# A helical minibinder against a Serratia MoaF-like protein

The starting design is a 67-residue minibinder with an N-terminal loop and two main helices, and it is not modelled in any dependable position on its target. That target is a MoaF-like domain-containing protein from Serratia.

Target sequence: MQADNSQFIALGKVVQVNVGDIEYKLDFSDNKTMTFTGIGADSQDDTDTVEYTAIKIRPQVYMVYWHEPKSGDNVVHIEDYLRGEVYTNIASKDGGFTHMKGRLKIVGRSEK

Starting binder sequence: MKKVNIDNMTLEQLDAFLEQEAKGFYAEMDYAGAKEFPEARKVADQMEANMKELYAVARERVIKKEQ

Predicted structure:
């Protein structure tokens, strides 16, 4: 059964994610796609539009995962909107595996 | 998204890095309660398999360089 993103707490929202020294905005513009964009002068080219799936685990806590066509990376987030925490897991085609913990918050509505 | 570059690691550095990353992944999946939610467990199992495949490839690449 394909996941249904209609119950995702951040549907139609822009979410700011800070992991390590890296900041991204995740624009969850519809129930199928999200566009992430790196924040900073050297990071704005780090952007892709992906097909995401959000699984509700607990109230305000979601497993959100996607494949990145440009990089070939597979990403799994645990997005905890209650505590404002994000855990990102990246499996890179050309590298190893990366796990990072950071912060997240909804910062606005998607303009799409 | 941005990721750690492993291309210049020694085998010892790579093994330590992979062990640390796997430990973080397993702790997070336990925190999320992935085993209690079949859909989340399936995704976690798929990512674990992907992680193990990538680690094997990365280790082979470093071993060949040290030869």
């Amino acid at each position: 059964m394909q996941a249904d993103n209609s119950q995702f707490i951040a549907l139609g929202k822009v979410v700011q994610v800070n992991v390590g020294d890296i900041e991204y905005k995740l624009d969850f513009s519809d129930n199928k796609t999200m566009t992430f964009t790196g924040i900073g002068a050297d990071s704005q080219d780090d952007t892709d539009t992906v097909e995401y799936t959000a699984i509700k685990i607990r109230p305000q806590v979601y497993m959100v995962y996607w494949h990145e066509p440009k990089s070939g990376d597979n990403v799994v987030h645990i997005e905890d909107y209650l505590r404002g925490e994000v855990y990102t897991n990246i499996a890179s085609k050309d590298g190893g595996f990366t796990h990072m913990k950071g912060r997240l918050k909804i910062v606005g509505r998607s303009e799409k | 998204m941005k990721k750690v570059n492993i291309d210049n690691m020694t085998l010892e550095q790579l093994d330590a890095f992979l062990e640390q990353e796997a430990k973080g992944f397993y702790a997070e999946m336990d925190y999320a309660g992935a085993k209690e939610f079949p859909e989340a467990r399936k995704v976690a199992d798929q990512m674990e398999a992907n992680m193990k495949e990538l680690y094997a490839v990365a280790r082979e690449r470093v071993i060949k360089k040290e030869q």

All structures here are computed, and each outcome reflects a prediction about the interface, not an affinity measurement.

## The helices and the target's C-terminal strands

Round 1 makes the edit L54S in helix 2, and predicted affinity is far higher. The binder now has a defined placement, in which S54 hydrogen-bonds to the backbone of target S92 and G96, rests against G96 and also bonds to it main chain to main chain. A small hydroxyl side chain plausibly lets the helix approach this turn and satisfy its exposed peptide groups, which leucine cannot do. This variant becomes the current lead.

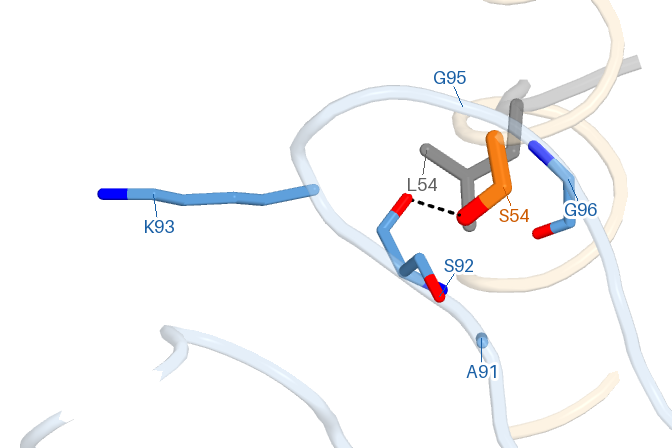
L54S beside target S92, G95 and G96, with the old side chain in gray, the new one in orange and target residues in blue. In every panel, a dashed line is a polar contact in that particular model; the text goes by what most predictions agree on, which may be fewer bonds.

Round 2 pairs an edit in each helix, E21Q+M47I, and is predicted to weaken binding. Binder residue 21 keeps its hydrogen bond to the backbone of target H99, while its packing shifts from H99 to F97. I47 still meets target N74 and V76 but misses F97, which methionine reaches. The shorter, branched side chain may fit less well, though neither edit is tested alone. The pair is dropped.

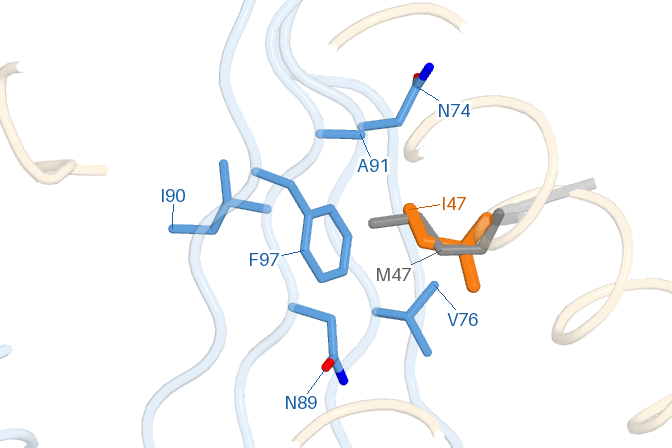
M47I with target N74, V76 and F97.

In round 3, G24A+V57K is expected to reduce affinity, so the current lead stands. In helix 1, the added methyl group of A24 makes fuller contact with target H99. In helix 2, V57 lies against target D94 and G95, whereas lysine only grazes K93. Losing that compact fit against the turn may outweigh any gain from alanine, but the two effects cannot be separated.

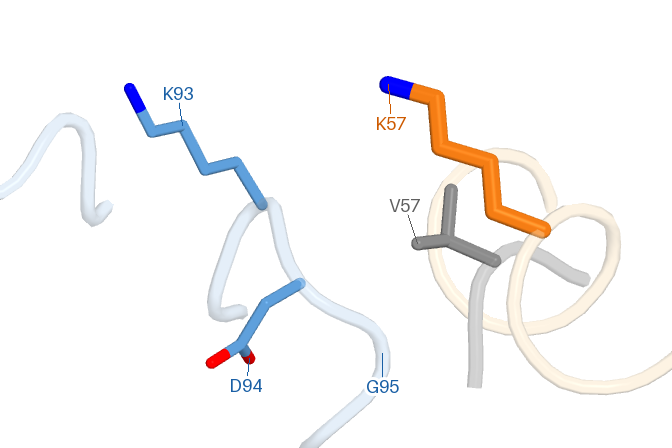
V57K next to target K93, D94 and G95.

E28S, the helix 1 edit of round 4, is predicted to be beneficial. Glutamate lies across target I78, Y87 and H99 and hydrogen-bonds to N89 and H99. Serine retains just the Y87 contact and the N89 bond, while binder Y31 gains a contact with target Y87. The likely lesson is that a small neutral group suits this partly hydrophobic spot better than a carboxylate, which is costly to remove from water. S28 joins S54 in the current lead.

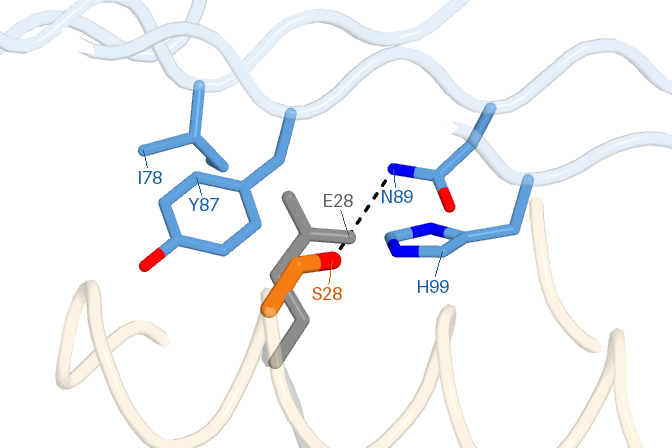
E28S among target I78, Y87, N89 and H99.

## The N-terminal loop and the face of the sheet

Round 5 combines K2N+E21R+F25E+S54P, which is predicted to be strongly deleterious and is discarded. The binder no longer takes up a reliable position. In the current lead, K2 ties the loop to target Y24 and D46, E21 and F25 lie against target F97, and S54 holds the turn. Proline has neither serine's hydroxyl nor a backbone NH, and F25E puts a charge beside an aromatic ring. Either could do harm, but no single cause can be assigned.

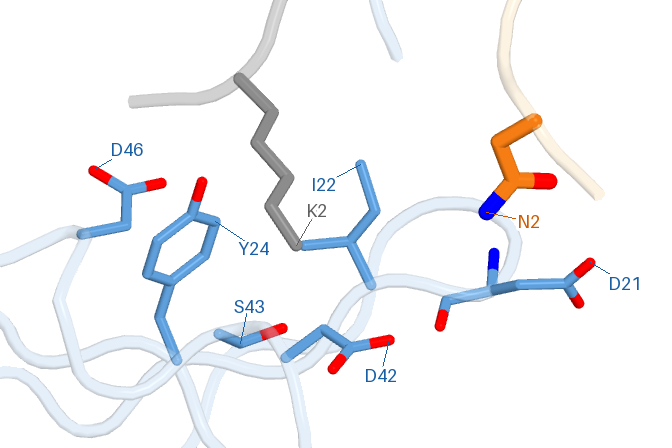
K2N, with the variant superimposed on the earlier design's pose, near target I22, Y24, S43 and D46.

Round 6 trims the first residue with M1A and is predicted to be neutral. The methionine's packing against target Y24 and F36 disappears, but the binder backbone keeps its hydrogen bond to target E68 and adds one to D46, and alanine touches I90. These contacts may compensate for the missing side chain. The current lead keeps M1.

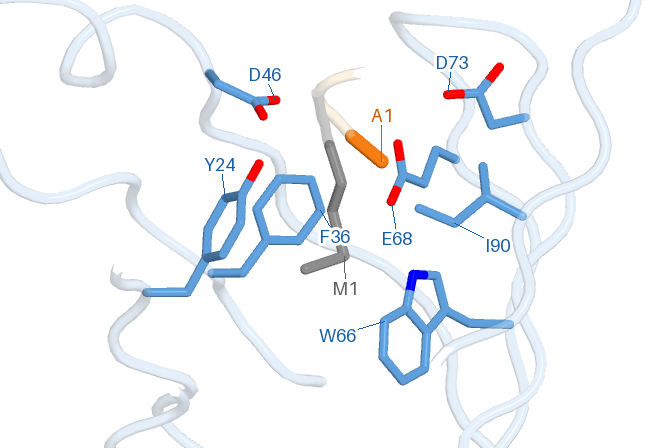
M1A with target Y24, F36, D46, E68 and I90.

With I6T+S28Q+N50A+R61K in round 7, predicted affinity is much lower. Q28 spreads over target I78, Y87 and H99, as glutamate does, but lacks the bond to N89. In helix 2, A50 and K61 behave like the residues they replace. In the loop, T6 gives up a marginal contact, and binder K2 and K3 lose their bonds to target D46 and S92, respectively. Both extra bulk at position 28 and a loosened loop are plausible causes, and the variant is set aside.

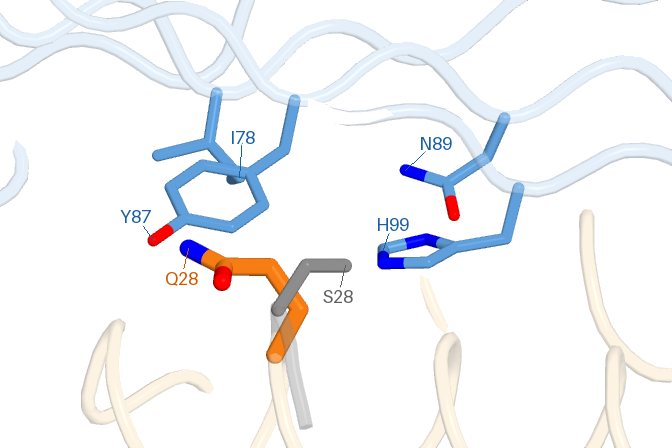
S28Q facing target I78, Y87, N89 and H99.

Round 8 brings E21I+S28A+A40M+R61M and is expected to reduce affinity sharply. No trustworthy arrangement of the complex emerges, so only the old contacts offer clues. Alanine cannot supply serine's side-chain bond to target N89, and nonpolar residues at binder positions 21 and 61 cannot replace the bonds to the backbone of target H99 and D94. M40 also adds bulk where alanine meets target M63. The share of each edit is unknown, and none is kept.

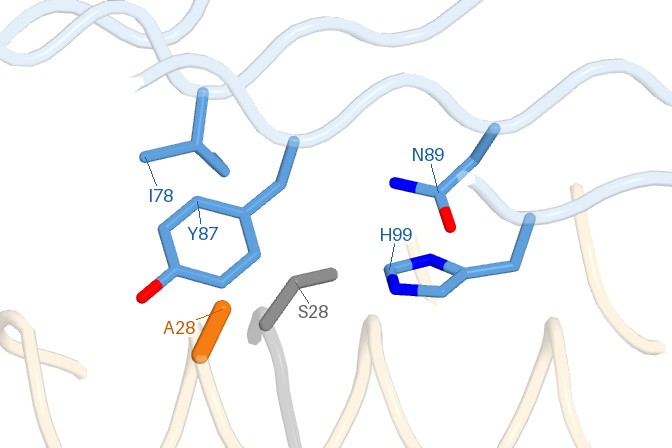
S28A, with the variant overlaid on the earlier design's pose, beside target I78, Y87, N89 and H99.

Round 9 tests S28Y alone, and it is predicted to weaken binding severely. This edit is enough to leave the binder without a settled placement. Tyrosine has a hydroxyl too, but carries it on a large ring that probably cannot fit where serine meets target Y87 and N89. Together with round 4, this suggests that space here is tight. S28 stays.

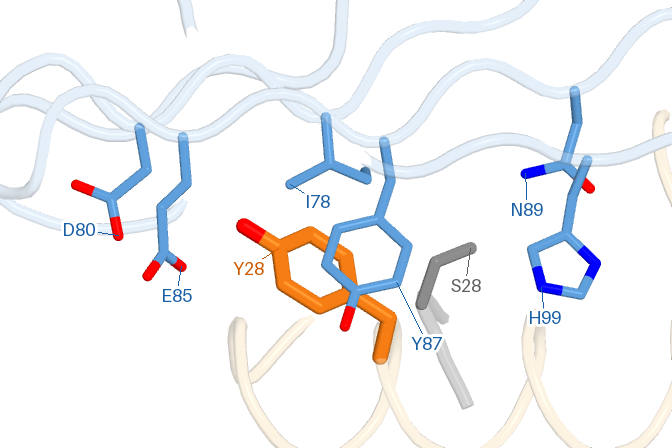
S28Y with target I78, Y87, N89 and H99.

In round 10, Y31D+A32D+A40Y+V43K is predicted to be highly deleterious, and the binder's position again becomes uncertain. At the end of helix 1 in the current lead, Y31 bonds to target D80 and leans on Y87, while A32 touches target I78. In helix 2, A40 and V43 cover target M63. The edits would bring charge or bulk to these largely nonpolar contacts and put an aspartate near target D80. Any of those mismatches could contribute, and the set is rejected.

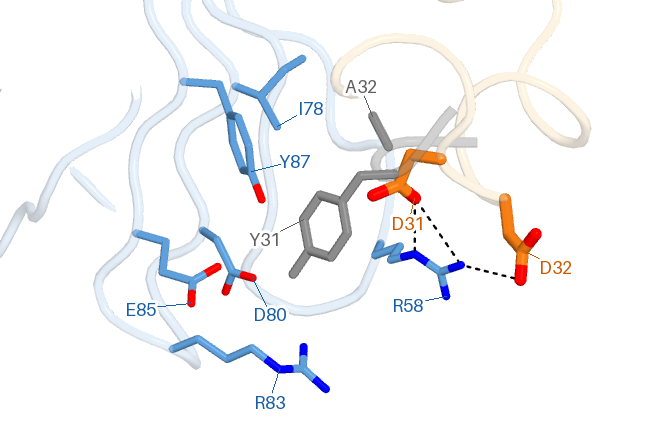
Y31D+A32D near target R58, I78, D80 and Y87.

## Along the rim of the interface

Round 11 places V4Y in the N-terminal loop, with little change in predicted affinity. Valine only brushes target T98, whereas tyrosine lies against T98 and M100 and bonds to T98 through its own backbone. Meanwhile binder K3 loses its contacts with target I90 and S92, and binder A32 its bond to target R58. Gains and losses appear to cancel, and V4 is retained.

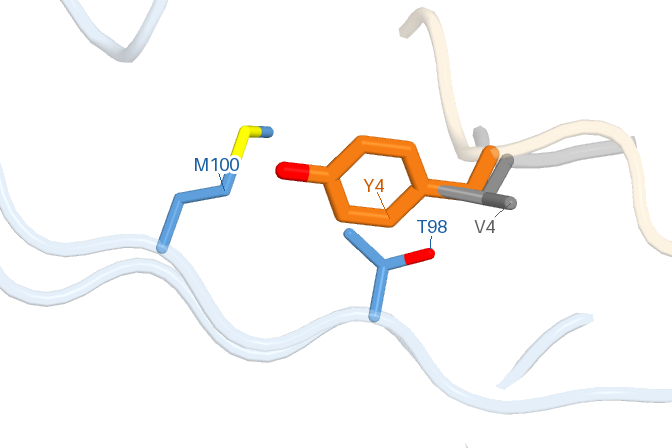
V4Y alongside target T98 and M100.

The neighbouring edit K3R, in round 12, is predicted to be neutral. Arginine preserves the salt bridge to target D73 and the hydrogen bond to S92, adds a salt bridge to D94, and packs against S92 instead of I90. An extra ion pair between loops may bring little because water competes for both charges. The current lead is unchanged.

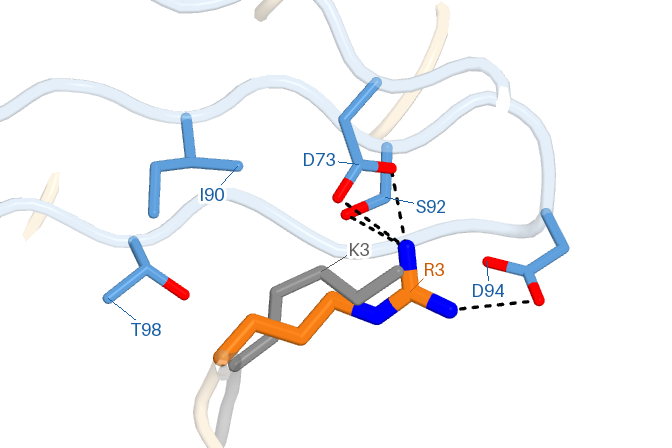
K3R with target D73, I90, S92 and D94.

Round 13 introduces E21Q+F37M and is expected to enhance affinity. Q21 does what glutamate does here, touching target F97 and bonding to the H99 backbone. In the loop between the helices, M37 reaches target I55 as well as I57, where phenylalanine meets only I57. Binder L18 also gains a contact with target F97 as binder Y55 loses one. Either flexible packing at position 37 or removal of charge at 21 could explain the gain. Both edits enter the current lead.

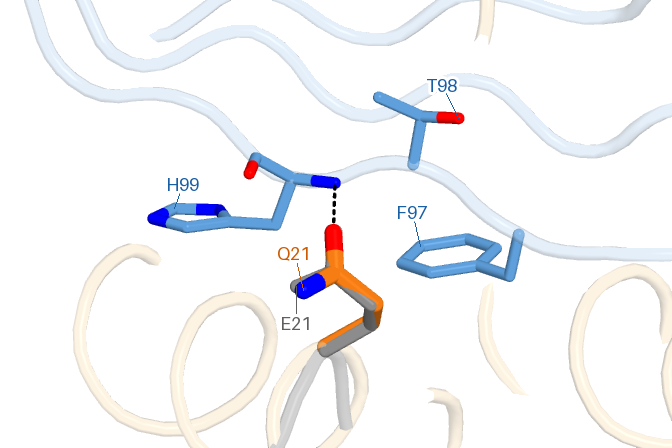
E21Q beside target F97, T98 and H99.

## The target's turn and the flanking hydrophobic patches

Round 14 isolates R61K, late in helix 2, and predicted affinity is about the same. Lysine hydrogen-bonds to the backbone of target D94 just as arginine does, so either long donor seems adequate. The edit is not adopted in this round, but its neutrality suggests that the loss in round 7 involves the other edits.

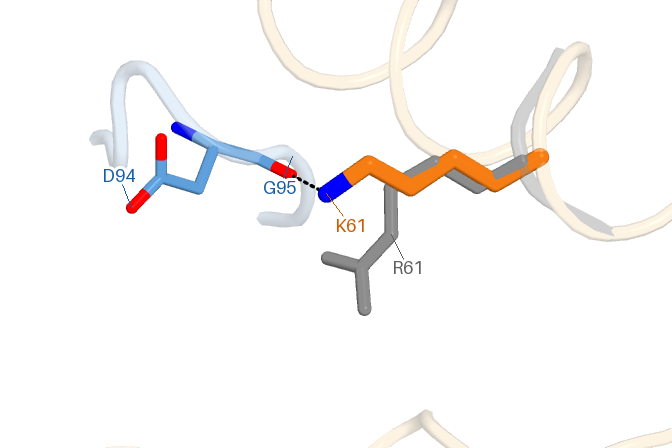
R61K next to target D94 and G95.

A58H, about one helical turn away, is predicted in round 15 to weaken binding greatly. Histidine touches target G95 as alanine does, but the main-chain hydrogen bond between binder S54 and target G96 is lost, as is the contact of binder L18 with target F97. The larger ring probably props helix 2 away from the turn, so a contact can survive at the edited position while the fit nearby suffers. The current lead keeps A58.

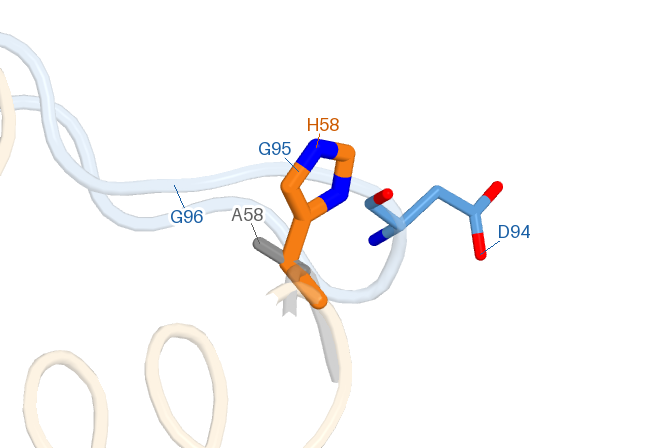
A58H against target D94, G95 and G96.

Round 16 returns to the N-terminal loop with K2L, which is expected to leave affinity essentially unchanged. Lysine lies against the polar target residues S43 and D46. Leucine instead occupies a mostly hydrophobic patch formed by target V19, I22, Y24, I90, T98 and M100, keeping the backbone bond to Y24 but losing the one to D46. The contacts do not fully explain why so much new packing brings no advantage. K2 remains.

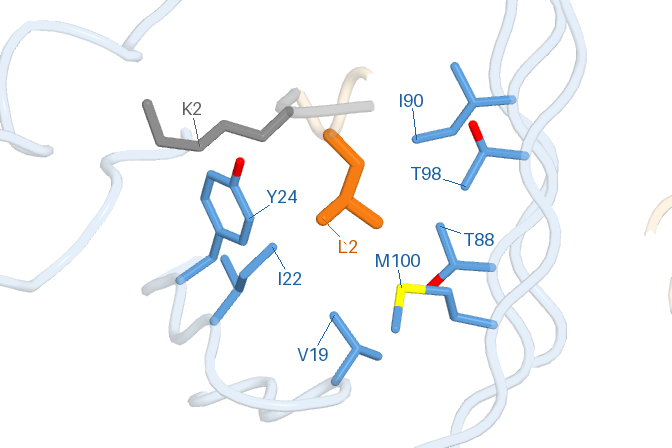
K2L among target V19, I22, Y24, I90, T98 and M100.

In round 17, L18N+M37F+A40V+R61K is predicted to strengthen binding, and it becomes the current lead. N18 in helix 1 gives up leucine's contacts with target G96 and F97, and the restored F37 makes no lasting contact with the target. V40 sits against target M63, K61 keeps the bond to target D94, and binder Q21 and Y31 gain packing with target H99 and I78, respectively. Valine may cover M63 better than alanine does, but that edit is not isolated, and the contacts alone do not account for the gain.

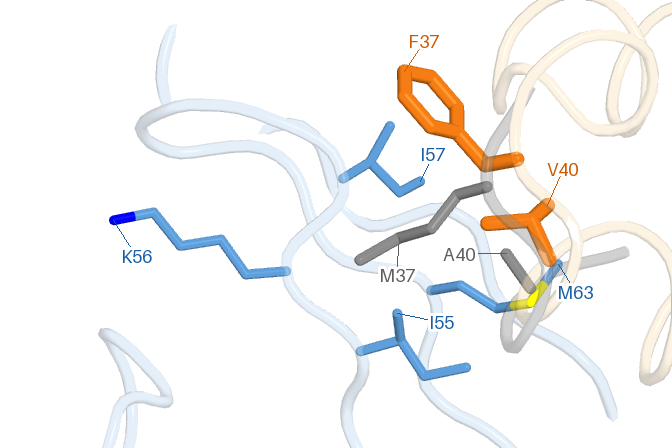
A40V+M37F with target I55, I57 and M63.

## The interface as a whole

The round 17 variant ranks best overall, with predicted affinity far higher than that of the starting design. It differs from the start by L18N+E21Q+E28S+A40V+L54S+R61K.

Final binder sequence: MKKVNIDNMTLEQLDAFNEQQAKGFYASMDYAGAKEFPEVRKVADQMEANMKESYAVAREKVIKKEQ

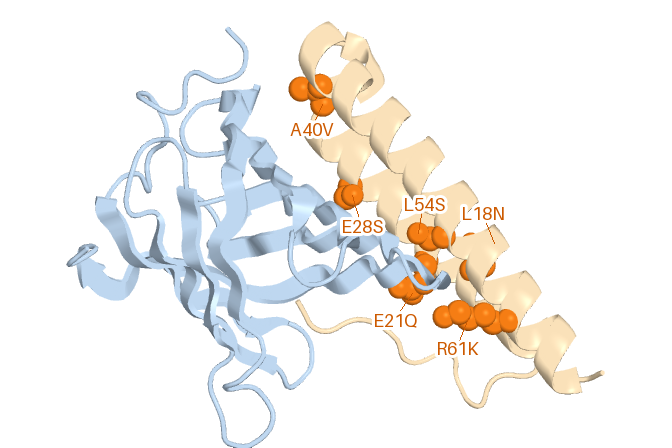
The whole final complex, with the target in pale blue, the binder in pale orange and the side chains that differ from the start as orange spheres.

The predictions most clearly favor small side chains where the helices come close to the target. Single edits support serine at binder position 54, bonding to the backbone of the target's S92–G96 turn, alanine at 58 against target G95, and serine at 28, bonding to target N89. At binder position 61, lysine and arginine serve about equally as donors to the backbone of target D94.

Around these sites, the favored design covers the target's sheet with largely nonpolar side chains. Binder F25, M47, M51 and Y55 gather around target F97, binder M29, V40 and V43 cover target M63, and binder V57 rests on the turn. Binder Y31 combines packing on target I78 and Y87 with hydrogen bonds to D80 and R83, while binder Q21 bonds to the backbone of target H99. These preferences are less certain, since they rest on combined edits or modelled contacts alone. The N-terminal loop makes many of its hydrogen bonds through its backbone and tolerates several different side chains.

Above all, the predictions argue against large rings at binder positions 28 and 58, glutamate at 28 and leucine at 54. More tentatively, they disfavor proline at 54, a shorter branched residue at 47, and new charges at packing positions 25, 31, 32, 43 and 57. They favor a close fit with well-placed hydrogen bonds over simply adding contacts.